Student: Which surface does the binder cover? The target is an antibiotic biosynthesis monooxygenase from Burkholderiaceae, and the binder is a nanobody.

Target: MHAVIVTFEVLPEKVDLFRDAILANAAISLETEPGCVTFDVLKSPTAPQFMLYEIYRNADAFQLHLGMSHFHDFDRISTDWVVSKKVEEFGRINNVT

Starting nanobody: QVQLVESGGGLVQAGDSLRLACAASGIILDYYTTGWFRQAPGKEREYIARISSGGGRTYYADSVKGRYTISRDNAKNTAYLQMNSLKPEDTANYYCAADPYSSPKWRADEIQYWGQGTQVTVSS

Computed backbone of the complex, before any changes:
């Protein structure tokens, strides 16, 4: 499986808007993308920061996610709210038997 | 393995036009935000343009707005930078870049994939 970790720092005054947008993207991804296995949205309890923990069946499934309209909508609406972002990709090394 | 390969650079005169190309392998370029940076000698990499995934939105730095046009040809998995009305100050090494997101304002330290660069030299 292919793991993607995304960390966002957002404008403090946009935290509620960002939360709603990313939760919508997460829900649609899980509902409509067979290759999206996990999409957890985490929020720092003290800072205007979010972490996305995403698991895809493979790297190609992650690329398909980037092509979806719900991803484009999230990227478009959130562009001016984001202060910084980091994307890290991992291969899952504990295989399921 | 992801590779971005730039081409189309060269020596031109002020007022000329050039078209740079960035051919990608290992990713579907239309699924990424794709863009261009440039680096003049002794300077840091400067963001100049990007086009969002799905080809919907284009963004330009003020220094090139109105003179440069970014586009993508999905059939060739290639992005292009059309540069018009070139000036000596446009002389730089031009780098193709790709990242999953259009946000934030595309700082060099947040870009996931880079090409090797193609040199553009504009003589007066």
């Amino acid at each position: 499986m292919h793991a993607v970790i995304v960390t966002f720092e957002v404008l403090p005054e946009k935290v509620d808007l960002f939360r709603d947008a990313i939760l919508a993207n997460a829900a649609i991804s899980l509902e409509t993308e067979p290759g999206c296995v996990t999409f957890d949205v985490l929020k720092s309890p003290t800072a205007p920061q979010f972490m996305l923990y995403e698991i895809y069946r493979n790297a190609d499934a992650f690329q398909l996610h980037l092509g979806m309209s719900h991803f484009h909508d999230f990227d478009r609406i959130s562009t001016d709210w984001v202060v910084s972002k980091k994307v890290e990709e991992f291969g899952r090394i504990n295989n399921v038997t | 393995q992801v590779q971005l390969v730039e081409s189309g650079g060269g020596l031109v005169q002020a007022g000329d036009s050039l078209r740079l190309a960035c051919a990608a392998s290992g990713i579907i370029l239309d699924y990424y935000t794709t863009g261009w940076f440039r680096q003049a000698p002794g300077k840091e990499r400067e963001y100049i343009a990007r086009i969002s995934s799905g080809g919907g939105r284009t963004y330009y730095a003020d220094s090139v707005k109105g003179r440069y046009t970014i586009s993508r040809d999905n059939a060739k998995n290639t992005a292009y930078l059309q540069m018009n009305s070139l000036k000596p100050e446009d002389t730089a090494n031009y780098y193709c870049a790709a990242d999953p997101y259009s946000s934030p304002k595309w700082r060099a330290d947040e870009i996931q994939y880079w090409g090797q660069g193609t040199q553009v030299t504009v003589s007066s």

Tutor: It covers a helical stretch, from about target Phe62 to Asp80, and neighbouring strands containing Val6, Phe8 and Val83 to Glu89. Numbering is sequential along each chain, without an antibody scheme. Every structure and binding effect here is computed, not measured.

Student: The first trial is p.Gly54Pro/p.Tyr101Phe/p.Lys105His/p.Asp109Glu. In CDR2, Gly54 grazes target His72. In CDR3, Tyr101 nestles among target Val6, Phe8, Phe71, Phe74, Lys85 and Val87, while Lys105 and Asp109 make no lasting contact. Is the target predicted to be bound less tightly?

Tutor: No, more tightly, so this becomes the current lead. Phe101 keeps those neighbours, Pro54 rests against His72, Glu109 brushes target Lys86, and His105 stays free. Binder Tyr32 gains a hydrogen bond to target Gln63, while Gly26, Ser53 and Arg57 lose polar contacts. Dropping a hydroxyl may suit the greasy pocket, but no substitution is isolated.

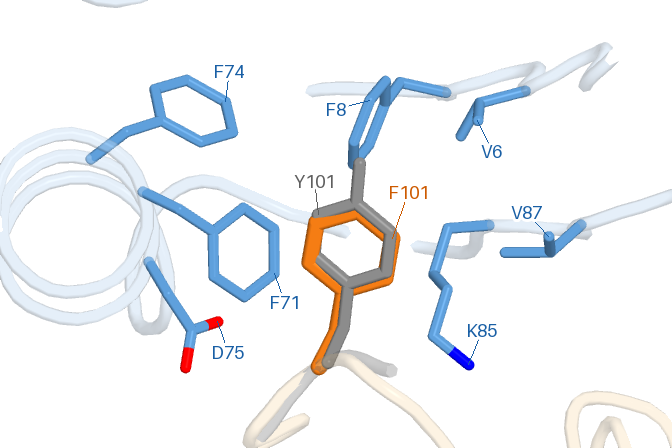
Position 101 after p.Tyr101Phe, near target Phe8, Phe71 and Phe74, with the old side chain gray, the new one orange and target residues blue. Dashes in these pictures mark polar contacts in a single prediction; the discussion ignores those that don't recur across predictions.

Student: Phe101 occupies that pocket, and Ser102 hydrogen-bonds to target Asp75 and Thr79. Predicted gain, loss or no change from p.Phe101Tyr/p.Ser102Gly?

Tutor: A large loss, with no reliable placement on the target. Tyr101 was tolerated at the start, so suspicion falls on glycine, which removes a hydroxyl and may loosen CDR3.

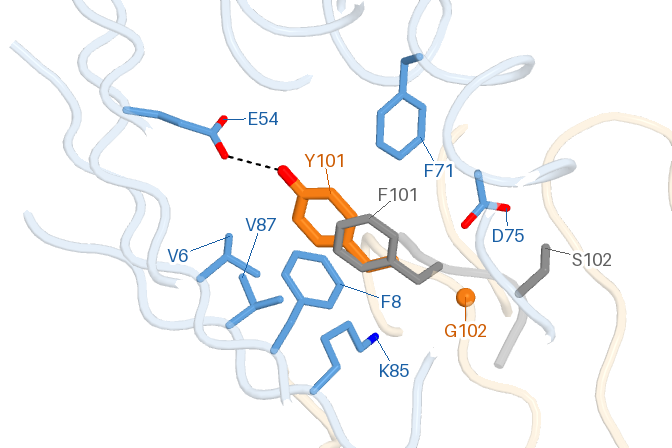
The p.Phe101Tyr/p.Ser102Gly substitutions with target Phe8, Phe71 and Asp75.

Student: In CDR1, Tyr32 hydrogen-bonds to target Gln63 and lies against Leu66. In CDR3, Asp99 forms a salt bridge with target Lys85. Does p.Tyr32Ser/p.Asp99Glu reduce predicted binding?

Tutor: Yes, sharply, and no convincing complex emerges. Serine removes a broad ring, and glutamate's extra length may misplace the charge. Either could be responsible.

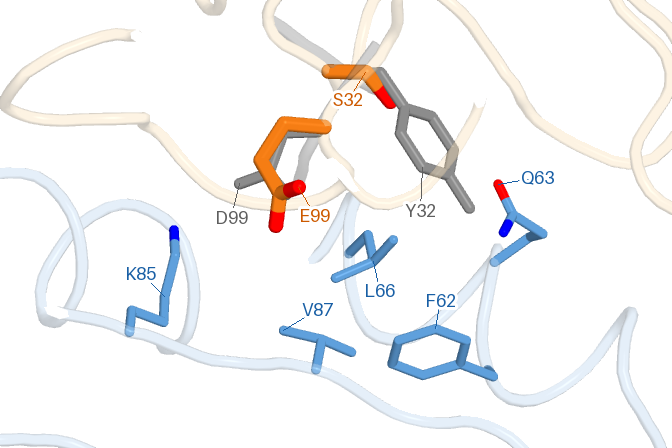
The p.Tyr32Ser/p.Asp99Glu substitutions with target Gln63, Leu66 and Lys85.

Student: In CDR1, Ile27 leans on target Gln63, and the Ile28 backbone hydrogen-bonds to it. How does p.Ile27Phe/p.Ile28Leu compare with the current lead?

Tutor: It is predicted to bind more weakly. Both new residues only skim Gln63, and the hydrogen bond goes. Both remain hydrophobic, so shape probably matters here.

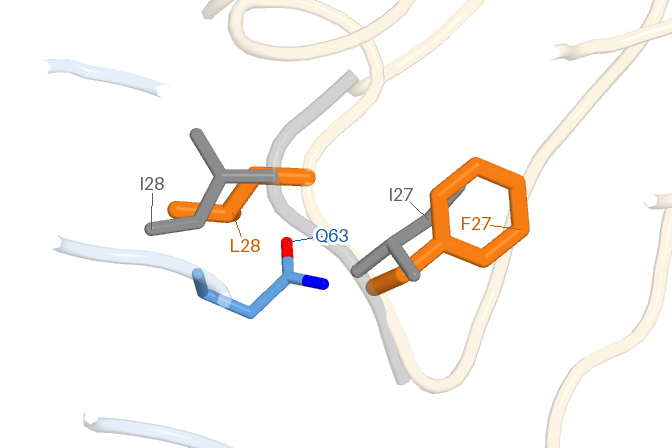
The p.Ile27Phe/p.Ile28Leu substitutions beside target Gln63.

Student: Tyr31 in CDR1 covers target Gln63, Leu66 and Gly67, while Ser53 in CDR2 grazes His72. Is p.Tyr31Ser/p.Ser53Lys expected to hurt or help?

Tutor: It hurts. Ser31 retains only Leu66, and Lys53 forms a salt bridge with target Asp75. An exposed charge pair may not repay the loss of a ring lying along the helix.

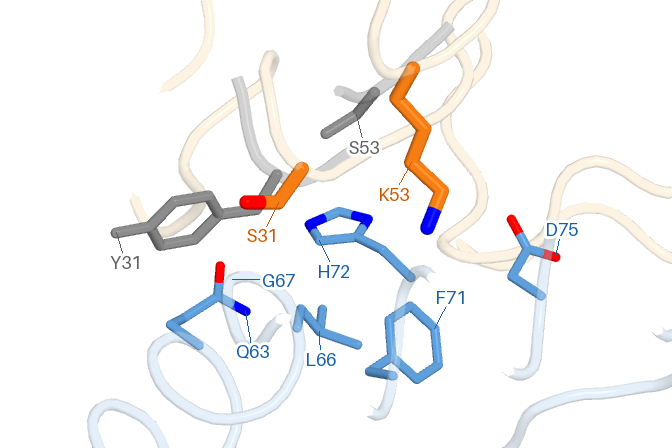
The p.Tyr31Ser/p.Ser53Lys substitutions with target Leu66, Gly67 and Asp75.

Student: Ile27 leans on target Gln63. Glu110 in CDR3 touches Ser84 and holds Lys85 by a backbone hydrogen bond and a salt bridge. Does p.Ile27Thr/p.Glu110Tyr bind more tightly or more loosely in the model?

Tutor: Far more loosely, with no dependable binding position. Tyrosine cannot supply the charge facing Lys85, and threonine offers less hydrophobic surface; either may contribute.

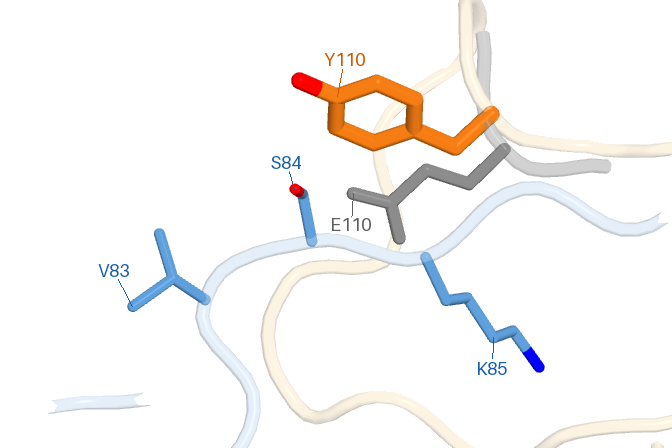
The p.Glu110Tyr substitution with target Val83, Ser84 and Lys85.

Student: Pro54 rests against target His72, and Ser102 bonds to Asp75 and Thr79. Is predicted binding less tight after p.Pro54Gln/p.Ser102Arg?

Tutor: Yes, less tight, although Gln54 hydrogen-bonds to His72 and Arg102 forms a salt bridge with Asp75. Arg102 also approaches the positive target Arg76, and binder Phe101 loses touch with Phe74. Repulsion and poorer pocket seating may outweigh the new bonds.

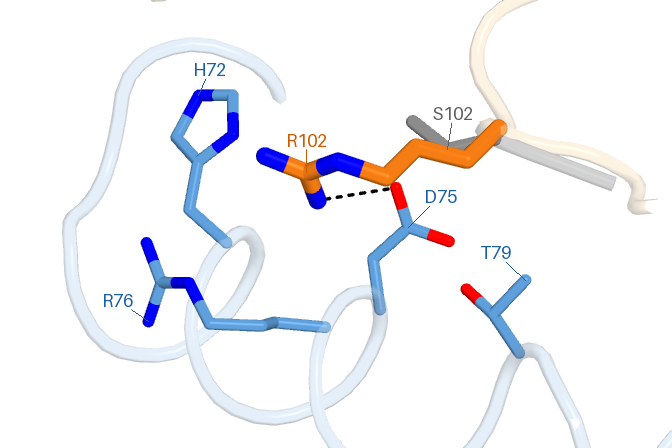
The p.Ser102Arg substitution with target Asp75, Arg76 and Thr79.

Student: Ile27 and Tyr31 both meet target Gln63, with Tyr31 extending over Leu66 and Gly67. Gain, loss or no change from p.Ile27Leu/p.Tyr31Lys?

Tutor: A predicted loss. Leu27 merely brushes Gln63, and Lys31 keeps only that neighbour. Binder Gly26 gains a hydrogen bond to Gln63 as Tyr32 loses its own. A flexible lysine probably covers the helix less well than a ring.

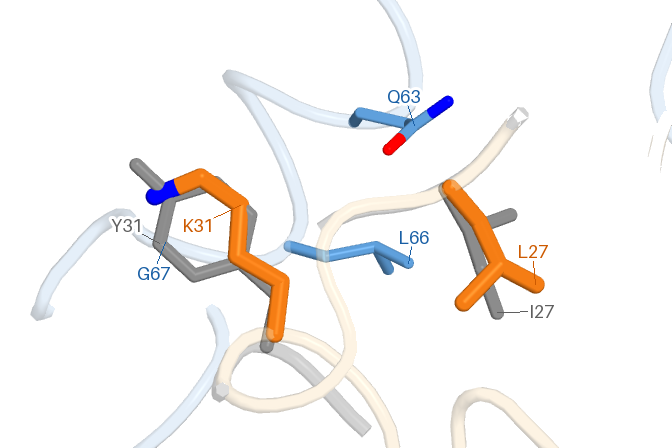
The p.Ile27Leu/p.Tyr31Lys substitutions with target Gln63, Leu66 and Gly67.

Student: Ser53 and Pro54 sit by target His72, Ser102 bonds to Asp75 and Thr79, and Ser103 grazes Thr79. Does p.Ser53Gly/p.Pro54Leu/p.Ser102Ala/p.Ser103Gly reduce predicted binding?

Tutor: Yes, it does. Leu54 reaches target Gly67 and bonds to His72 through its backbone, but Gly53 makes no lasting contact and Gly103 only faint ones. Ala102 keeps just its backbone bond to Asp75, and binder Tyr32 and Glu110 lose hydrogen bonds. The missing hydroxyls and floppier loops could both matter.

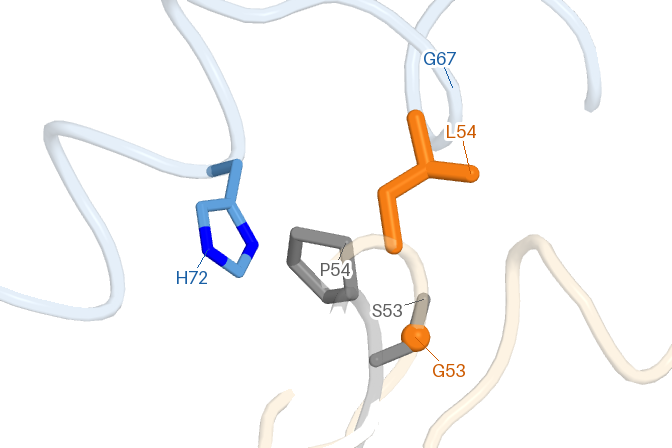
The p.Ser53Gly/p.Pro54Leu substitutions with target Gly67 and His72.

Student: Ser52 and Gly55 in CDR2 have no lasting contact with the target. How does p.Ser52Thr/p.Gly55Asp compare with the current lead?

Tutor: It is predicted to bind more tightly and becomes the current lead. Neither new residue engages the target, so contacts do not explain the gain. A steadier loop is one possibility.

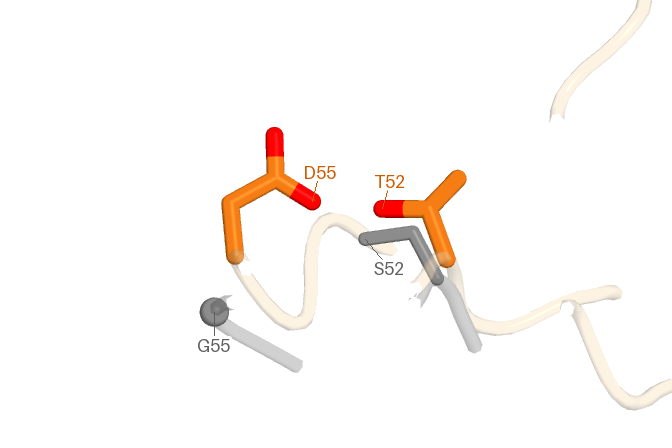
The p.Ser52Thr/p.Gly55Asp substitutions, with no target residue near enough to draw.

Student: Asp30 in CDR1 and Arg57 in CDR2 also lack lasting contacts in the current lead. Is p.Asp30Gly/p.Arg57Ile expected to hurt or help?

Tutor: It helps, and both substitutions are carried forward. Gly30 and Ile57 stay clear of the target too, leaving this gain unexplained by contacts.

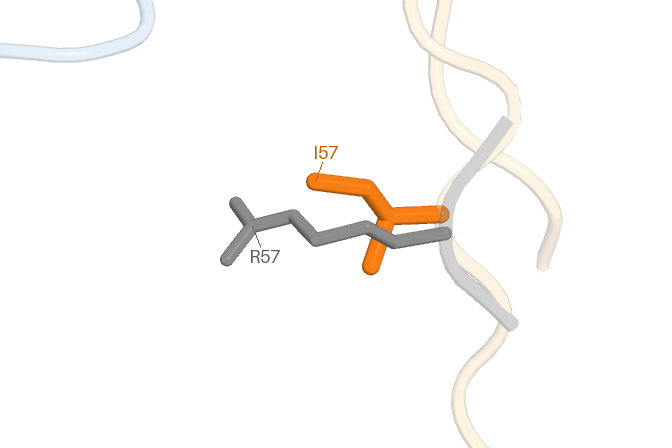
The p.Arg57Ile substitution, with no target residue near enough to draw.

Student: Asp99 pairs with target Lys85, and Tyr113 in CDR3 hydrogen-bonds to Glu89. Is modelled binding tighter or looser with p.Asp99Gln/p.Tyr113Phe?

Tutor: Much looser, and the placement becomes uncertain. One substitution removes a charge and the other a hydroxyl, both facing the same strand. Together with the Glu99 trial, this hints that aspartate's short reach matters, though neither isolates it.

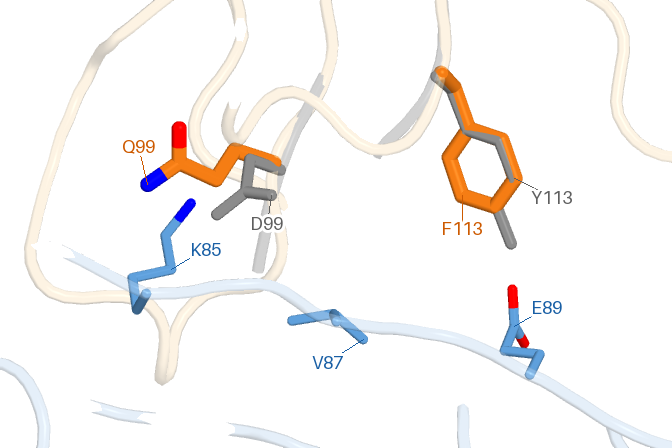
The p.Asp99Gln/p.Tyr113Phe variant laid onto the earlier design's pose, with target Lys85 and Glu89.

Student: Ile27 leans on target Gln63, and Phe101 fills the pocket, now touching Asp75 too. Is the target predicted to be held less tightly after p.Ile27Ser/p.Phe101Val?

Tutor: Yes, far less tightly, with no trustworthy arrangement of the pair. Valine is probably too short to fill the pocket, though serine also strips hydrophobic surface from CDR1.

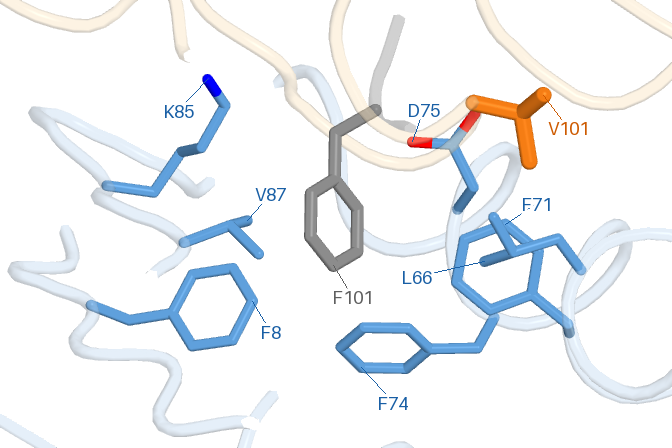
The p.Phe101Val substitution laid onto the earlier design's pose, with target Phe8, Phe71 and Phe74.

Student: Ile28 and Tyr32 hydrogen-bond to target Gln63, and Tyr32 also lies against Leu66. Predicted gain, loss or no change from p.Ile28Thr/p.Tyr32Leu?

Tutor: Essentially no change, so the current lead stays. Thr28 keeps the backbone bond, perhaps because it branches like isoleucine. Leu32 only skims Gln63 and Leu66, and some CDR3 contacts slip while Tyr113 settles against target Glu89. The Tyr32 hydrogen bond appears dispensable here.

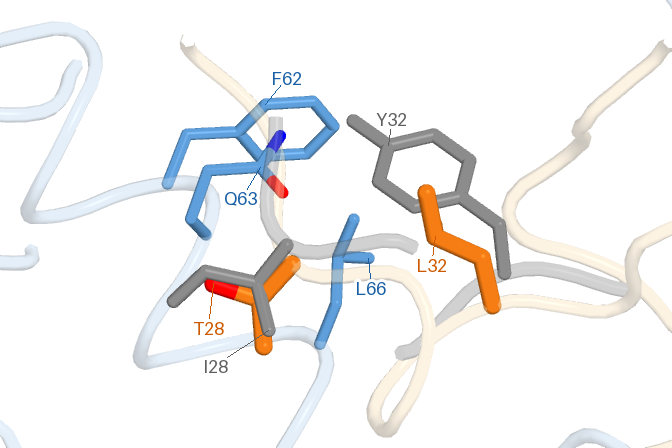
The p.Ile28Thr/p.Tyr32Leu substitutions with target Phe62, Gln63 and Leu66.

Student: Ile28 bonds to target Gln63, Tyr31 covers the helix, Pro100 in CDR3 touches Leu66 and Val87, and Phe101 fills the pocket. Does p.Ile28His/p.Tyr31Gln/p.Pro100Trp/p.Phe101His reduce predicted binding?

Tutor: Yes, greatly. His28 loses the bond, though Gln31 bonds to the Gln63 backbone. Trp100 reaches target Phe8 and Phe71, while His101 shifts out toward Thr79, Val82 and Lys85, and binder Glu109, Glu110 and Gln112 lose strand contacts. Tryptophan may crowd the pocket, and polar histidine may suit it poorly.

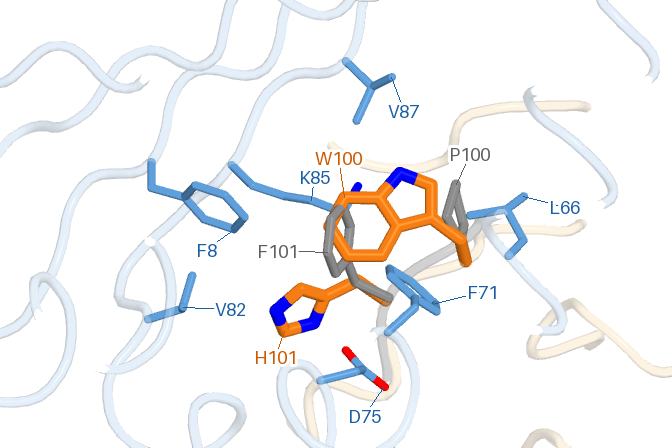
The p.Pro100Trp/p.Phe101His substitutions with target Phe8, Phe71 and Lys85.

Student: Ile28 and Tyr32 bond to target Gln63, Ser102 bonds to Asp75, and Ser103 grazes Asp75, Thr79 and Lys85. How does p.Ile28Arg/p.Tyr32Ser/p.Ser102Arg/p.Ser103Thr compare with the current lead?

Tutor: It is predicted to bind far more weakly. Arg28 and Arg102 form salt bridges with target Asp60 and Asp75, and Thr103 meets Lys85. However, Ser32 hardly reaches Leu66, binder Pro100 leaves Val87, and Phe101 again leaves Phe74. New charge pairs seem a poor trade for close hydrophobic fit.

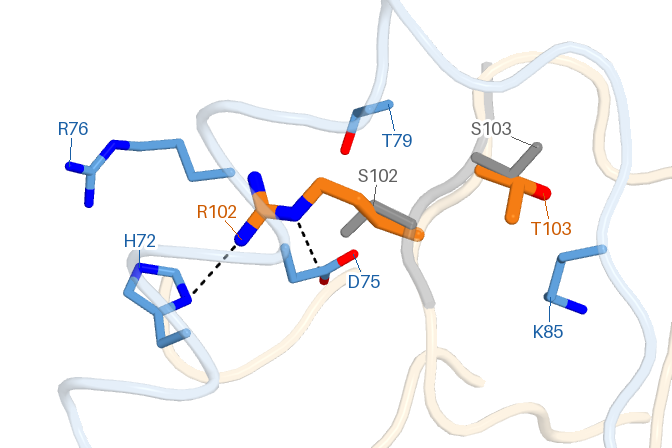
The p.Ser102Arg/p.Ser103Thr substitutions with target Asp75, Thr79 and Lys85.

Student: Which design is best overall?

Tutor: The one carrying p.Asp30Gly/p.Ser52Thr/p.Gly54Pro/p.Gly55Asp/p.Arg57Ile/p.Tyr101Phe/p.Lys105His/p.Asp109Glu. It is predicted to bind far better than the start, with moderate confidence in its interface.

Final nanobody: QVQLVESGGGLVQAGDSLRLACAASGIILGYYTTGWFRQAPGKEREYIARITSPDGITYYADSVKGRYTISRDNAKNTAYLQMNSLKPEDTANYYCAADPFSSPHWRAEEIQYWGQGTQVTVSS

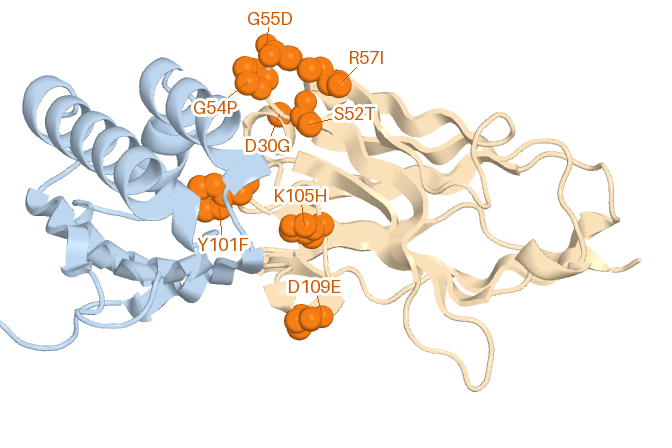
The final complex, with the target pale blue, the binder pale orange and side chains differing from the start as orange spheres.

Student: What does this target want from a binder?

Tutor: The predictions favor phenylalanine at binder position 101, in the pocket around target Phe8, Phe71 and Phe74, flanked by compact Pro100 and by Ser102 bonding to Asp75. Along the strand, they favor acidic Asp99 and Glu110 by target Lys85, and hydrogen-bonding Gln112 and Tyr113 by Glu89. Over target Gln63 and Leu66, they favor Ile27, a branched isoleucine or threonine at 28, a ring at 31, and tyrosine or leucine at 32. Pro54 suits target His72, and nearby loop positions can matter without touching the target.

They disfavor shrinking the pocket residue or swapping it for histidine, putting glycine or arginine at 102, removing the acids near Lys85, and trading close packing for exposed salt bridges. Because substitutions always come in groups, each preference remains an inference.